Mutating a minibinder against an ECF sigma factor

The target is an RNA polymerase sigma-70 factor of the ECF subfamily, from Bacteroidia.

Target sequence: MTTMQFNDRLLGLQDKLLYFALSLTANDEDARDLLQETILKALTYRKQFTANTNFKAWVFTIMKNTFINNYRRNQKTRNTFDGNEDAAGGL

Starting binder sequence: SEEELVEKLLKELEEFVEILAQAKAEVVVSEPLSEEEKERLKEAAIEGIVKQIKASGVKLPEEVIEKAKEEFEKLFERILEIAENQ

Computed backbone of the complex, before any changes:
């Protein structure tokens, strides 16, 4: 798949990816952020896509995994005392 | 109509399930979600769908909403569980 073909297929998924992001995040701003992160990751990892496999499934899986990773990161921040800037004393 | 909106949203979720189910084993793998994580994510997703329905201006009888929530929850659970071990 050429770079142009890859980018065109990814662009063609944006609307459906946004609806998927909305179903996952329940928030317009978070959904758009997730969409942007997903597109960036798809472009970054383009060479890992196996030609002649399901492109849409590959991109949707990237979005789902990105969402879960963001959720877990946010849970760690919520459970971590992020206002404690001097707790470590430089450690 | 009210029922058409719910059916459209359900068909969209079913489509997402089918898309994800076609992923190859070599796709990016996440660690399996805990039961607590699944419940929290399902609750948030259901609230989002209800918000989307309310934003559309459609009025639904409460019993239709409750039935739809059960079906949405089942589909979201499938979405969350697909490809956990991949």
């Amino acid at each position: 798949m050429t770079t142009m073909q890859f980018n065109d297929r990814l662009l063609g998924l944006q609307d459906k990816l946004l609806y998927f992001a909305l179903s996952l995040t329940a928030n317009d701003e978070d959904a758009r952020d997730l969409l942007q992160e997903t597109i960036l990751k798809a472009l970054t990892y383009r060479k890992q896509f196996t030609a002649n496999t399901n492109f849409k499934a590959w991109v949707f899986t990237i979005m789902k995994n990105t969402f879960i990773n963001n959720y877990r990161r946010n849970q760690k921040t919520r459970n971590t005392f992020d206002g404690n800037e001097d707790a470590a004393g430089g450690l | 109509s009210e029922e058409e909106l719910v059916e459209k949203l359900l068909k969209e979720l079913e489509e997402f399930v089918e898309i994800l189910a076609q992923a190859k084993a070599e796709v990016v793998v996440s660690e399996p979600l805990s039961e607590e994580e699944k419940e929290r994510l399902k609750e948030a997703a259901i609230e989002g769908i209800v918000k989307q329905i309310k934003a559309s201006g459609v009025k639904l009888p409460e019993e239709v909403i409750e039935k739809a929530k059960e079906e949405f929850e089942k589909l979201f659970e499938r979405i969350l569980e697909i490809a956990e071990n991949q």

Every structure described here, and every gain, loss or unchanged result, is a computational estimate rather than a measurement.

The starting binder is the first template, the design to which mutations are applied and against which they are judged. The first mutant, Glu14→Lys, reverses a charge in helix 1 at a position with no steady target contact. Predicted affinity is essentially unchanged, and the template stays. The lysine also makes no lasting contact, which probably explains the tolerance.

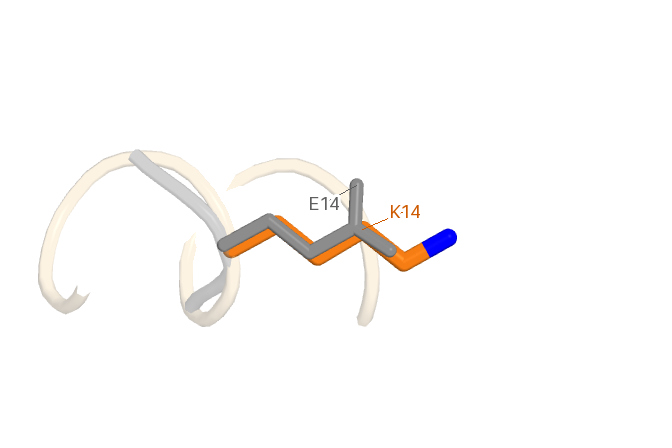
Glu14→Lys, with the old side chain gray and the new one orange; target residues, blue in other close-ups, are too distant to appear. Here and below, any dashes link polar atoms that lie close in one sampled model; the text follows the consensus of the predictions, so the two can differ.

In Phe16→Leu/Ala45→Ile/Glu81→Phe, the original helix 1 phenylalanine lies against target Tyr19, Phe20, Ser23 and Phe60, while the other two residues only graze target Ser23 and Lys64, respectively. The result is a large predicted loss. No reliable complex emerges. Removing the ring from an aromatic cluster may contribute, but the mutations cannot be separated.

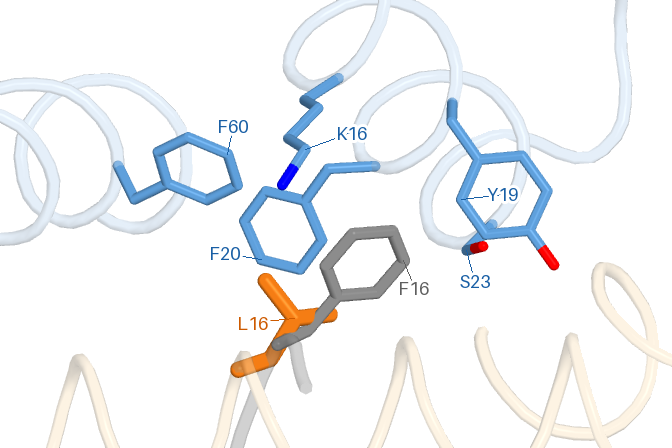
Phe16→Leu beside target Tyr19, Phe20, Ser23 and Phe60.

Leu9→Phe/Phe16→Leu/Phe76→Met replaces the same ring, along with a leucine lacking steady contact and a helix 3 phenylalanine that brushes target Ser23. Predicted binding is weaker. The binder shifts, and its Phe9 reaches target Ser23, but Leu16 retains only target Phe20 and Phe60. Binder Glu15 also loses its salt bridge to target Lys16. Leucine may cover this aromatic surface less well than phenylalanine.

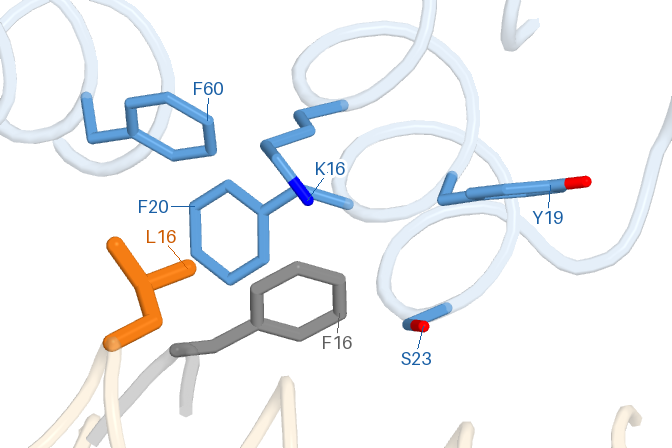
Phe16→Leu with target Lys16, Tyr19, Phe20, Ser23 and Phe60.

Ile79→Trp enlarges a helix 3 residue that rests on target Phe20 and forms a backbone hydrogen bond with target Lys64. This mutant is far inferior by the score. It cannot be placed reliably on the target, suggesting that the space occupied by isoleucine does not accommodate an indole ring.

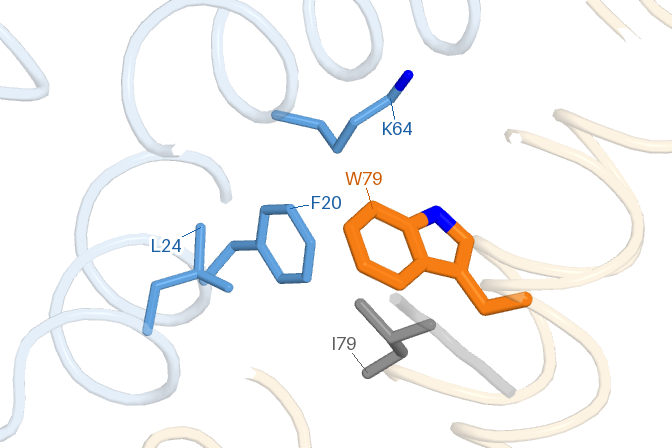
Ile79→Trp near target Phe20, Leu24 and Lys64.

Glu37→Asp/Gly48→Tyr/Ile79→Tyr alters that isoleucine and two helix 2 residues. The glutamate contacts target Tyr71 and pairs with target Arg72, and the glycine lightly touches target Ala26. Predicted affinity is much lower. Asp37 keeps the salt bridge, but the binder moves, Tyr79 has no steady contact, and Tyr48 settles against target Lys16, Tyr19, Phe20 and Phe60. Helix 1 loses contacts there, so Tyr48 may be competing for its site.

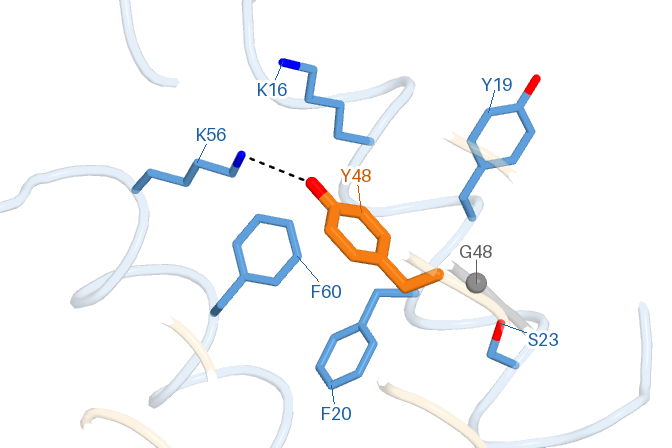
Gly48→Tyr near target Lys16, Tyr19, Phe20 and Phe60, with the old binder overlaid on the new pose.

Ile19→Trp changes a helix 1 residue nestled against target Lys56, Ala57 and Phe60. Predicted binding is far weaker, with no dependable bound structure. Tryptophan is probably too bulky to let the binder and target helices lie close together.

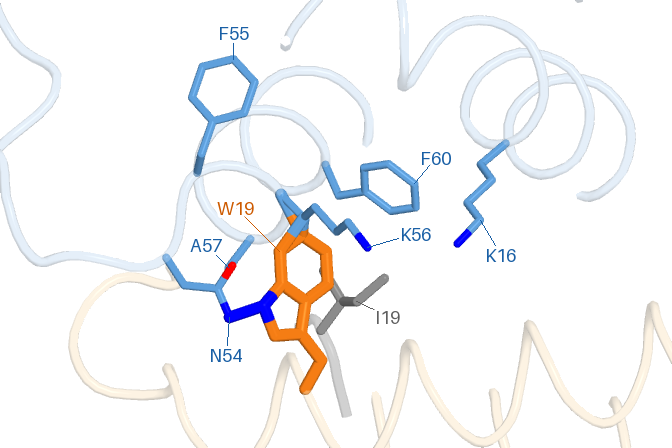
Ile19→Trp among target Asn54, Lys56, Ala57 and Phe60.

Ile82→Thr makes a helix 3 position more polar where the backbone hydrogen-bonds to target Lys64. The predicted effect is neutral, and isoleucine is retained. Threonine only skims that lysine, which suggests that neither this bond nor the larger side chain is essential.

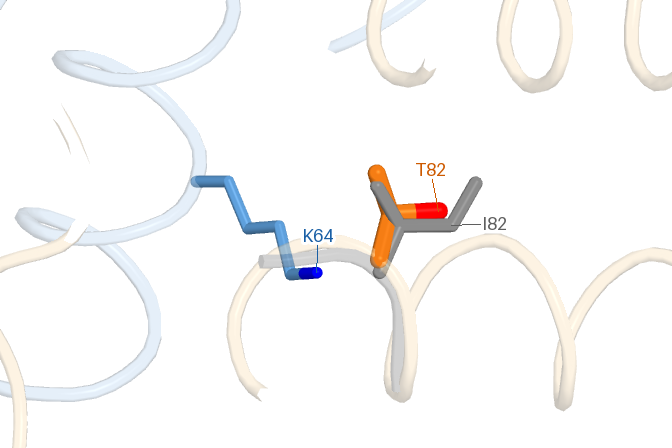
Ile82→Thr beside target Lys64.

In Leu20→Val/Val28→Leu/Ala44→Arg, the original leucine in helix 1 contacts target Phe20, Phe60 and Lys64. The valine, in the following loop, touches target Asn65 and bonds to it through the backbone, while the alanine grazes target Ala26. A large predicted loss follows. Leu28 reaches target Lys41 and Tyr45 and Arg44 makes only glancing contact, but Val20 keeps just target Phe20. Shortening this side chain may leave a hydrophobic gap, although its effect is not isolated.

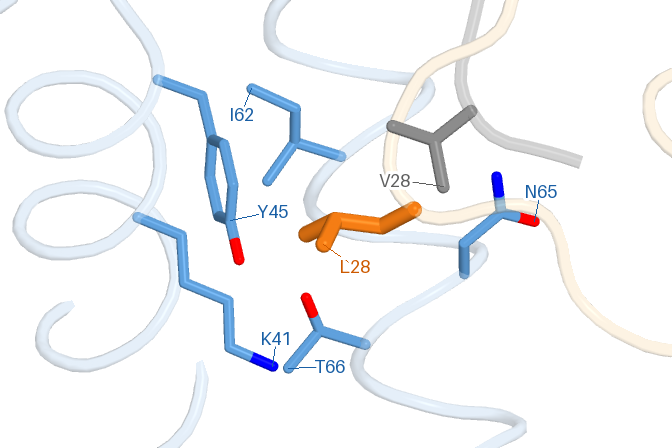
Val28→Leu near target Lys41, Tyr45, Ile62 and Asn65.

Glu26→Gly removes a loop side chain that has no steady contact with the target. Predicted affinity is higher, and this mutant becomes the template. Glycine makes no steady contact either, so the contacts do not explain the gain. Its greater backbone freedom might help the loop settle.

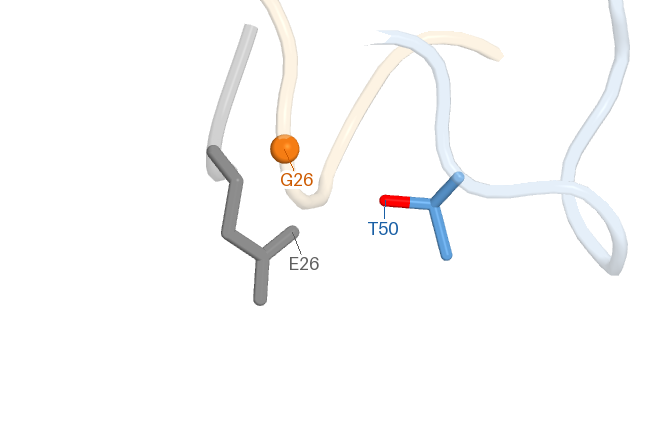
Glu26→Gly near target Thr50.

Leu13→Pro/Phe16→Ile/Ala23→Glu is made on the new template. Here the phenylalanine meets target Tyr19, Phe20 and Phe60, the leucine brushes target Ser23, and the alanine lies just within reach of target Ala57 and Thr61. By the score, the mutant is far inferior, and its placement is uncertain. Proline could disrupt helix 1, while the missing ring and added charge could each disturb packing.

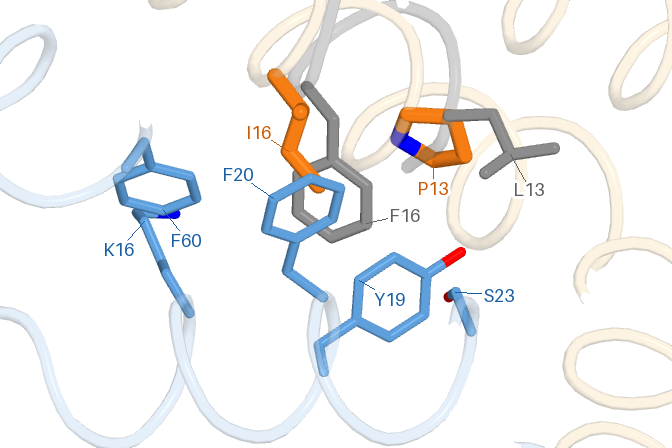
Phe16→Ile and Leu13→Pro with target Tyr19, Phe20, Ser23 and Phe60.

Leu33→Lys/Ala45→Ser/Glu81→Asp replaces a loop leucine lying on target Ile68 and two residues in marginal contact with target Ser23 and Lys64. Predicted binding is much weaker. No trustworthy complex is available, but putting a charge against hydrophobic isoleucine is one plausible cause.

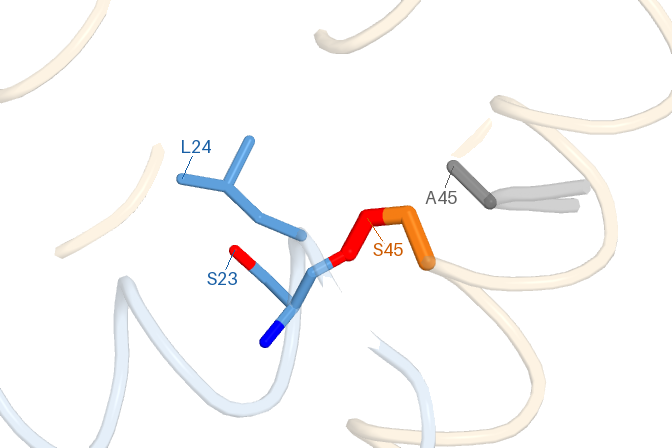
Ala45→Ser near target Ser23 and Leu24.

Ser30→Pro alters a loop residue that lightly touches target Asn65 and Ile68. Predicted affinity stays about level, so the template is kept. Proline fits against both residues, and binder Val27 gains contact with target Tyr45 and Ile62. Losses elsewhere, including the backbone bond from binder Val28 to target Asn65, may offset this packing.

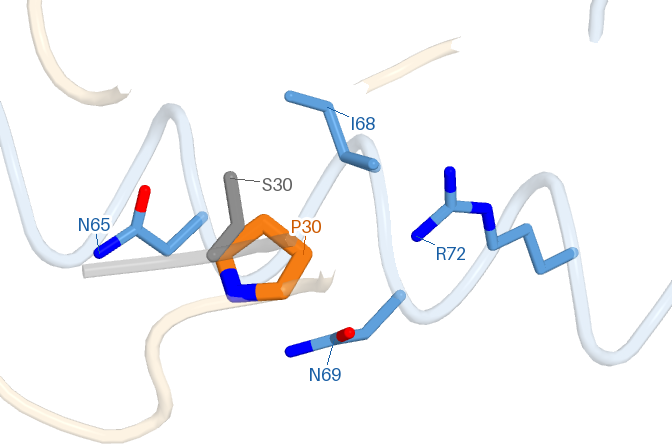
Ser30→Pro with target Asn65, Ile68, Asn69 and Arg72.

Phe16→Lys/Ser30→Leu/Ile82→Tyr changes the same serine, the ring in the target's aromatic cluster, and the residue whose backbone bonds to target Lys64. The predicted loss is large, and no reliable binding mode remains. A charged lysine is likely to suit the aromatic surface poorly, though the other mutations may share responsibility.

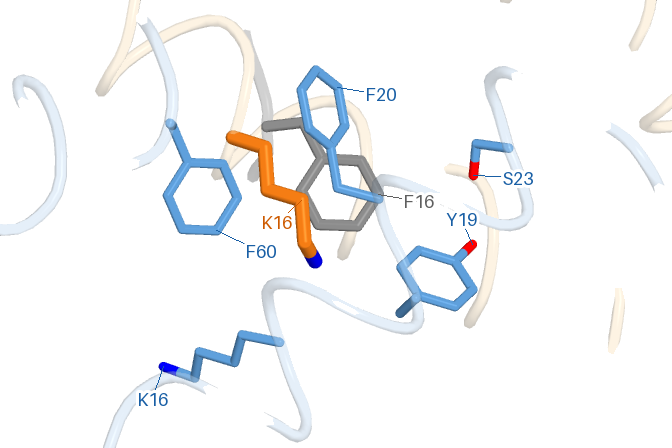
Phe16→Lys beside target Lys16, Tyr19, Phe20 and Phe60.

In Val28→Gly/Ser30→Pro/Gln52→Arg, the original valine bonds to target Asn65 through the backbone, the serine skims target Asn65 and Ile68, and the helix 2 glutamine has no steady partner. This mutant is superior by the score and becomes the template. Gly28 makes a backbone hydrogen bond to target Asn69, Pro30 rests on target Asn65 and Ile68, and Arg52 grazes target Tyr19, Leu22 and Ser23. Binder Val27 takes over the backbone bond to target Asn65 and contacts target Tyr45 and Ile62. The loop appears better seated, but since proline alone is neutral, the gain probably requires at least one of the other mutations.

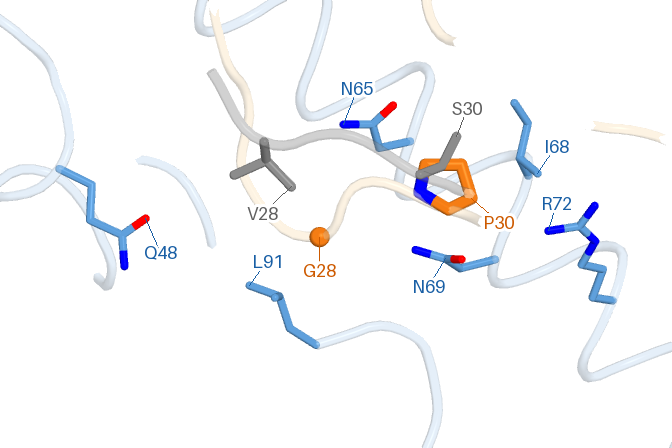
Ser30→Pro and Val28→Gly near target Asn65, Ile68, Asn69 and Arg72.

Pro30→Gln/Pro32→Gln/Gln86→Tyr replaces the new proline on target Asn65 and Ile68, another whose backbone bonds to target Arg72, and a terminal residue without steady contact. Predicted affinity is far lower, and the bound arrangement is uncertain. Losing both prolines may leave the loop too flexible to hold its backbone against the target.

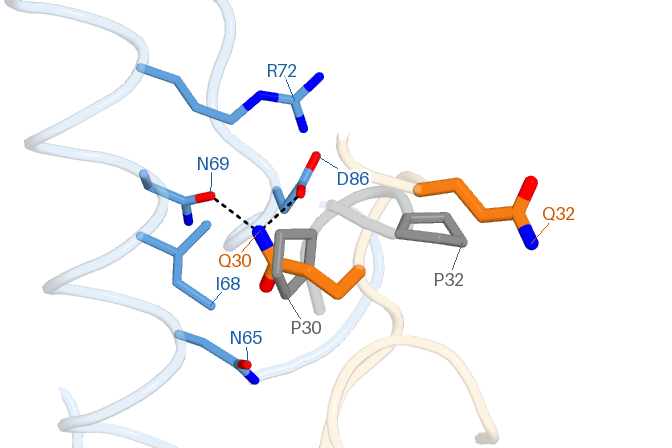
Pro30→Gln and Pro32→Gln with target Asn65, Ile68, Asn69 and Arg72.

Arg40→Glu reverses the charge of a helix 2 residue that only brushes target Tyr71 and Gln75. It brings a large predicted loss, with no dependable complex. Such slight contacts do not explain the result. Arginine may instead support this acidic binder's fold or balance nearby negative charges.

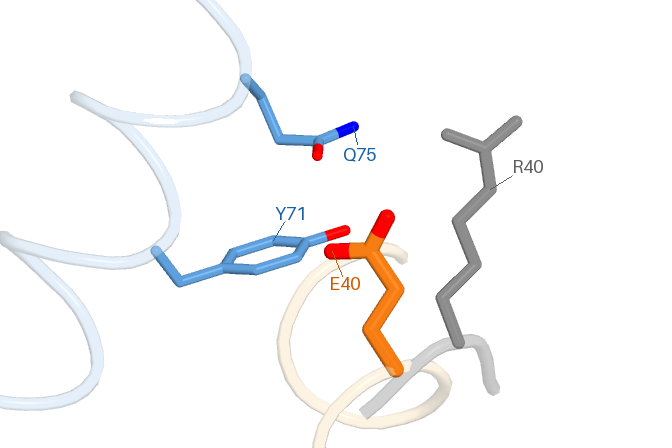
Arg40→Glu near target Tyr71 and Gln75, with the mutant overlaid on the template's pose.

Gly28→Asp adds an acidic side chain where the loop backbone bonds to target Asn69. Predicted binding is about the same, and glycine stays. Aspartate preserves the bond and adds a salt bridge to target Lys41, whose benefit may be cancelled by the cost of stripping water from the charges.

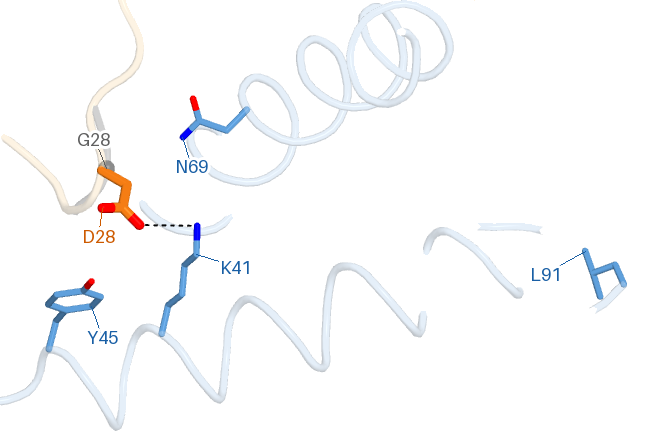
Gly28→Asp beside target Lys41, Tyr45 and Asn69.

Ile19→Phe/Gln22→Phe/Arg40→Trp introduces three aromatic residues. The isoleucine contacts target Lys56, Ala57 and Phe60, the glutamine meets target Asn54, and the arginine skims target Tyr71 and Gln75. Predicted affinity is much lower, and the binder has no well-defined placement. Crowding at position 19 and loss of Arg40 would both agree with the earlier single mutants.

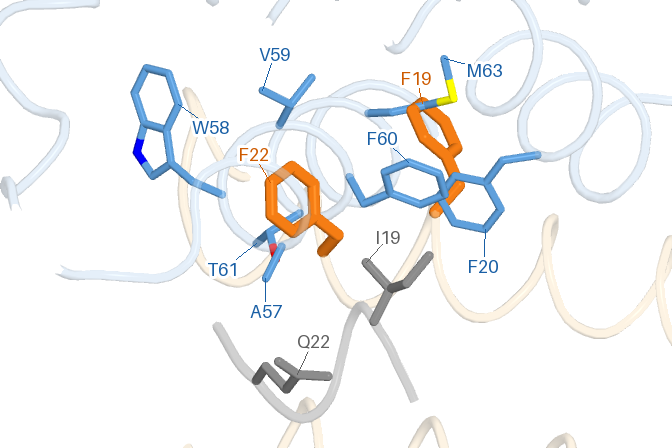
Ile19→Phe and Gln22→Phe near target Ala57, Trp58, Phe60 and Thr61, with the mutant overlaid on the template's pose.

The best design therefore carries Glu26→Gly/Val28→Gly/Ser30→Pro/Gln52→Arg. Its predicted affinity is higher than that of the starting binder, and its interface is modelled with confidence.

Final binder sequence: SEEELVEKLLKELEEFVEILAQAKAGVGVPEPLSEEEKERLKEAAIEGIVKRIKASGVKLPEEVIEKAKEEFEKLFERILEIAENQ

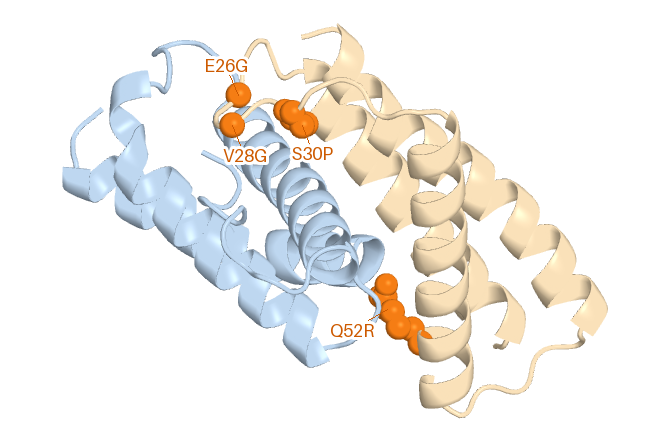
The whole final complex, with the target pale blue, the binder pale orange and side chains that differ from the start as orange spheres.

The predictions favor a binder that covers the target's Tyr19, Phe20 and Phe60 with closely fitted hydrophobic side chains: an aromatic Phe16 and the aliphatic Ile19, Leu20 and Ile79. Single mutants argue against tryptophan at binder positions 19 and 79, whereas support for Phe16 and Leu20 comes from combined mutations. Further along, binder Leu33 covers target Ile68, and binder Leu41 covers target Phe67 and Tyr71. Acidic residues at binder positions 15 and 37 pair with target Lys16 and Arg72.

The favored loop rests Val27 on target Tyr45, Trp58 and Ile62 and offers backbone hydrogen bonds to target Asn65, Asn69 and Arg72. It has glycine at 26, glycine or aspartate at 28, and prolines at 30 and 32. The predictions also favor keeping binder Arg40, and avoiding extra bulk or new charges at the hydrophobic contacts.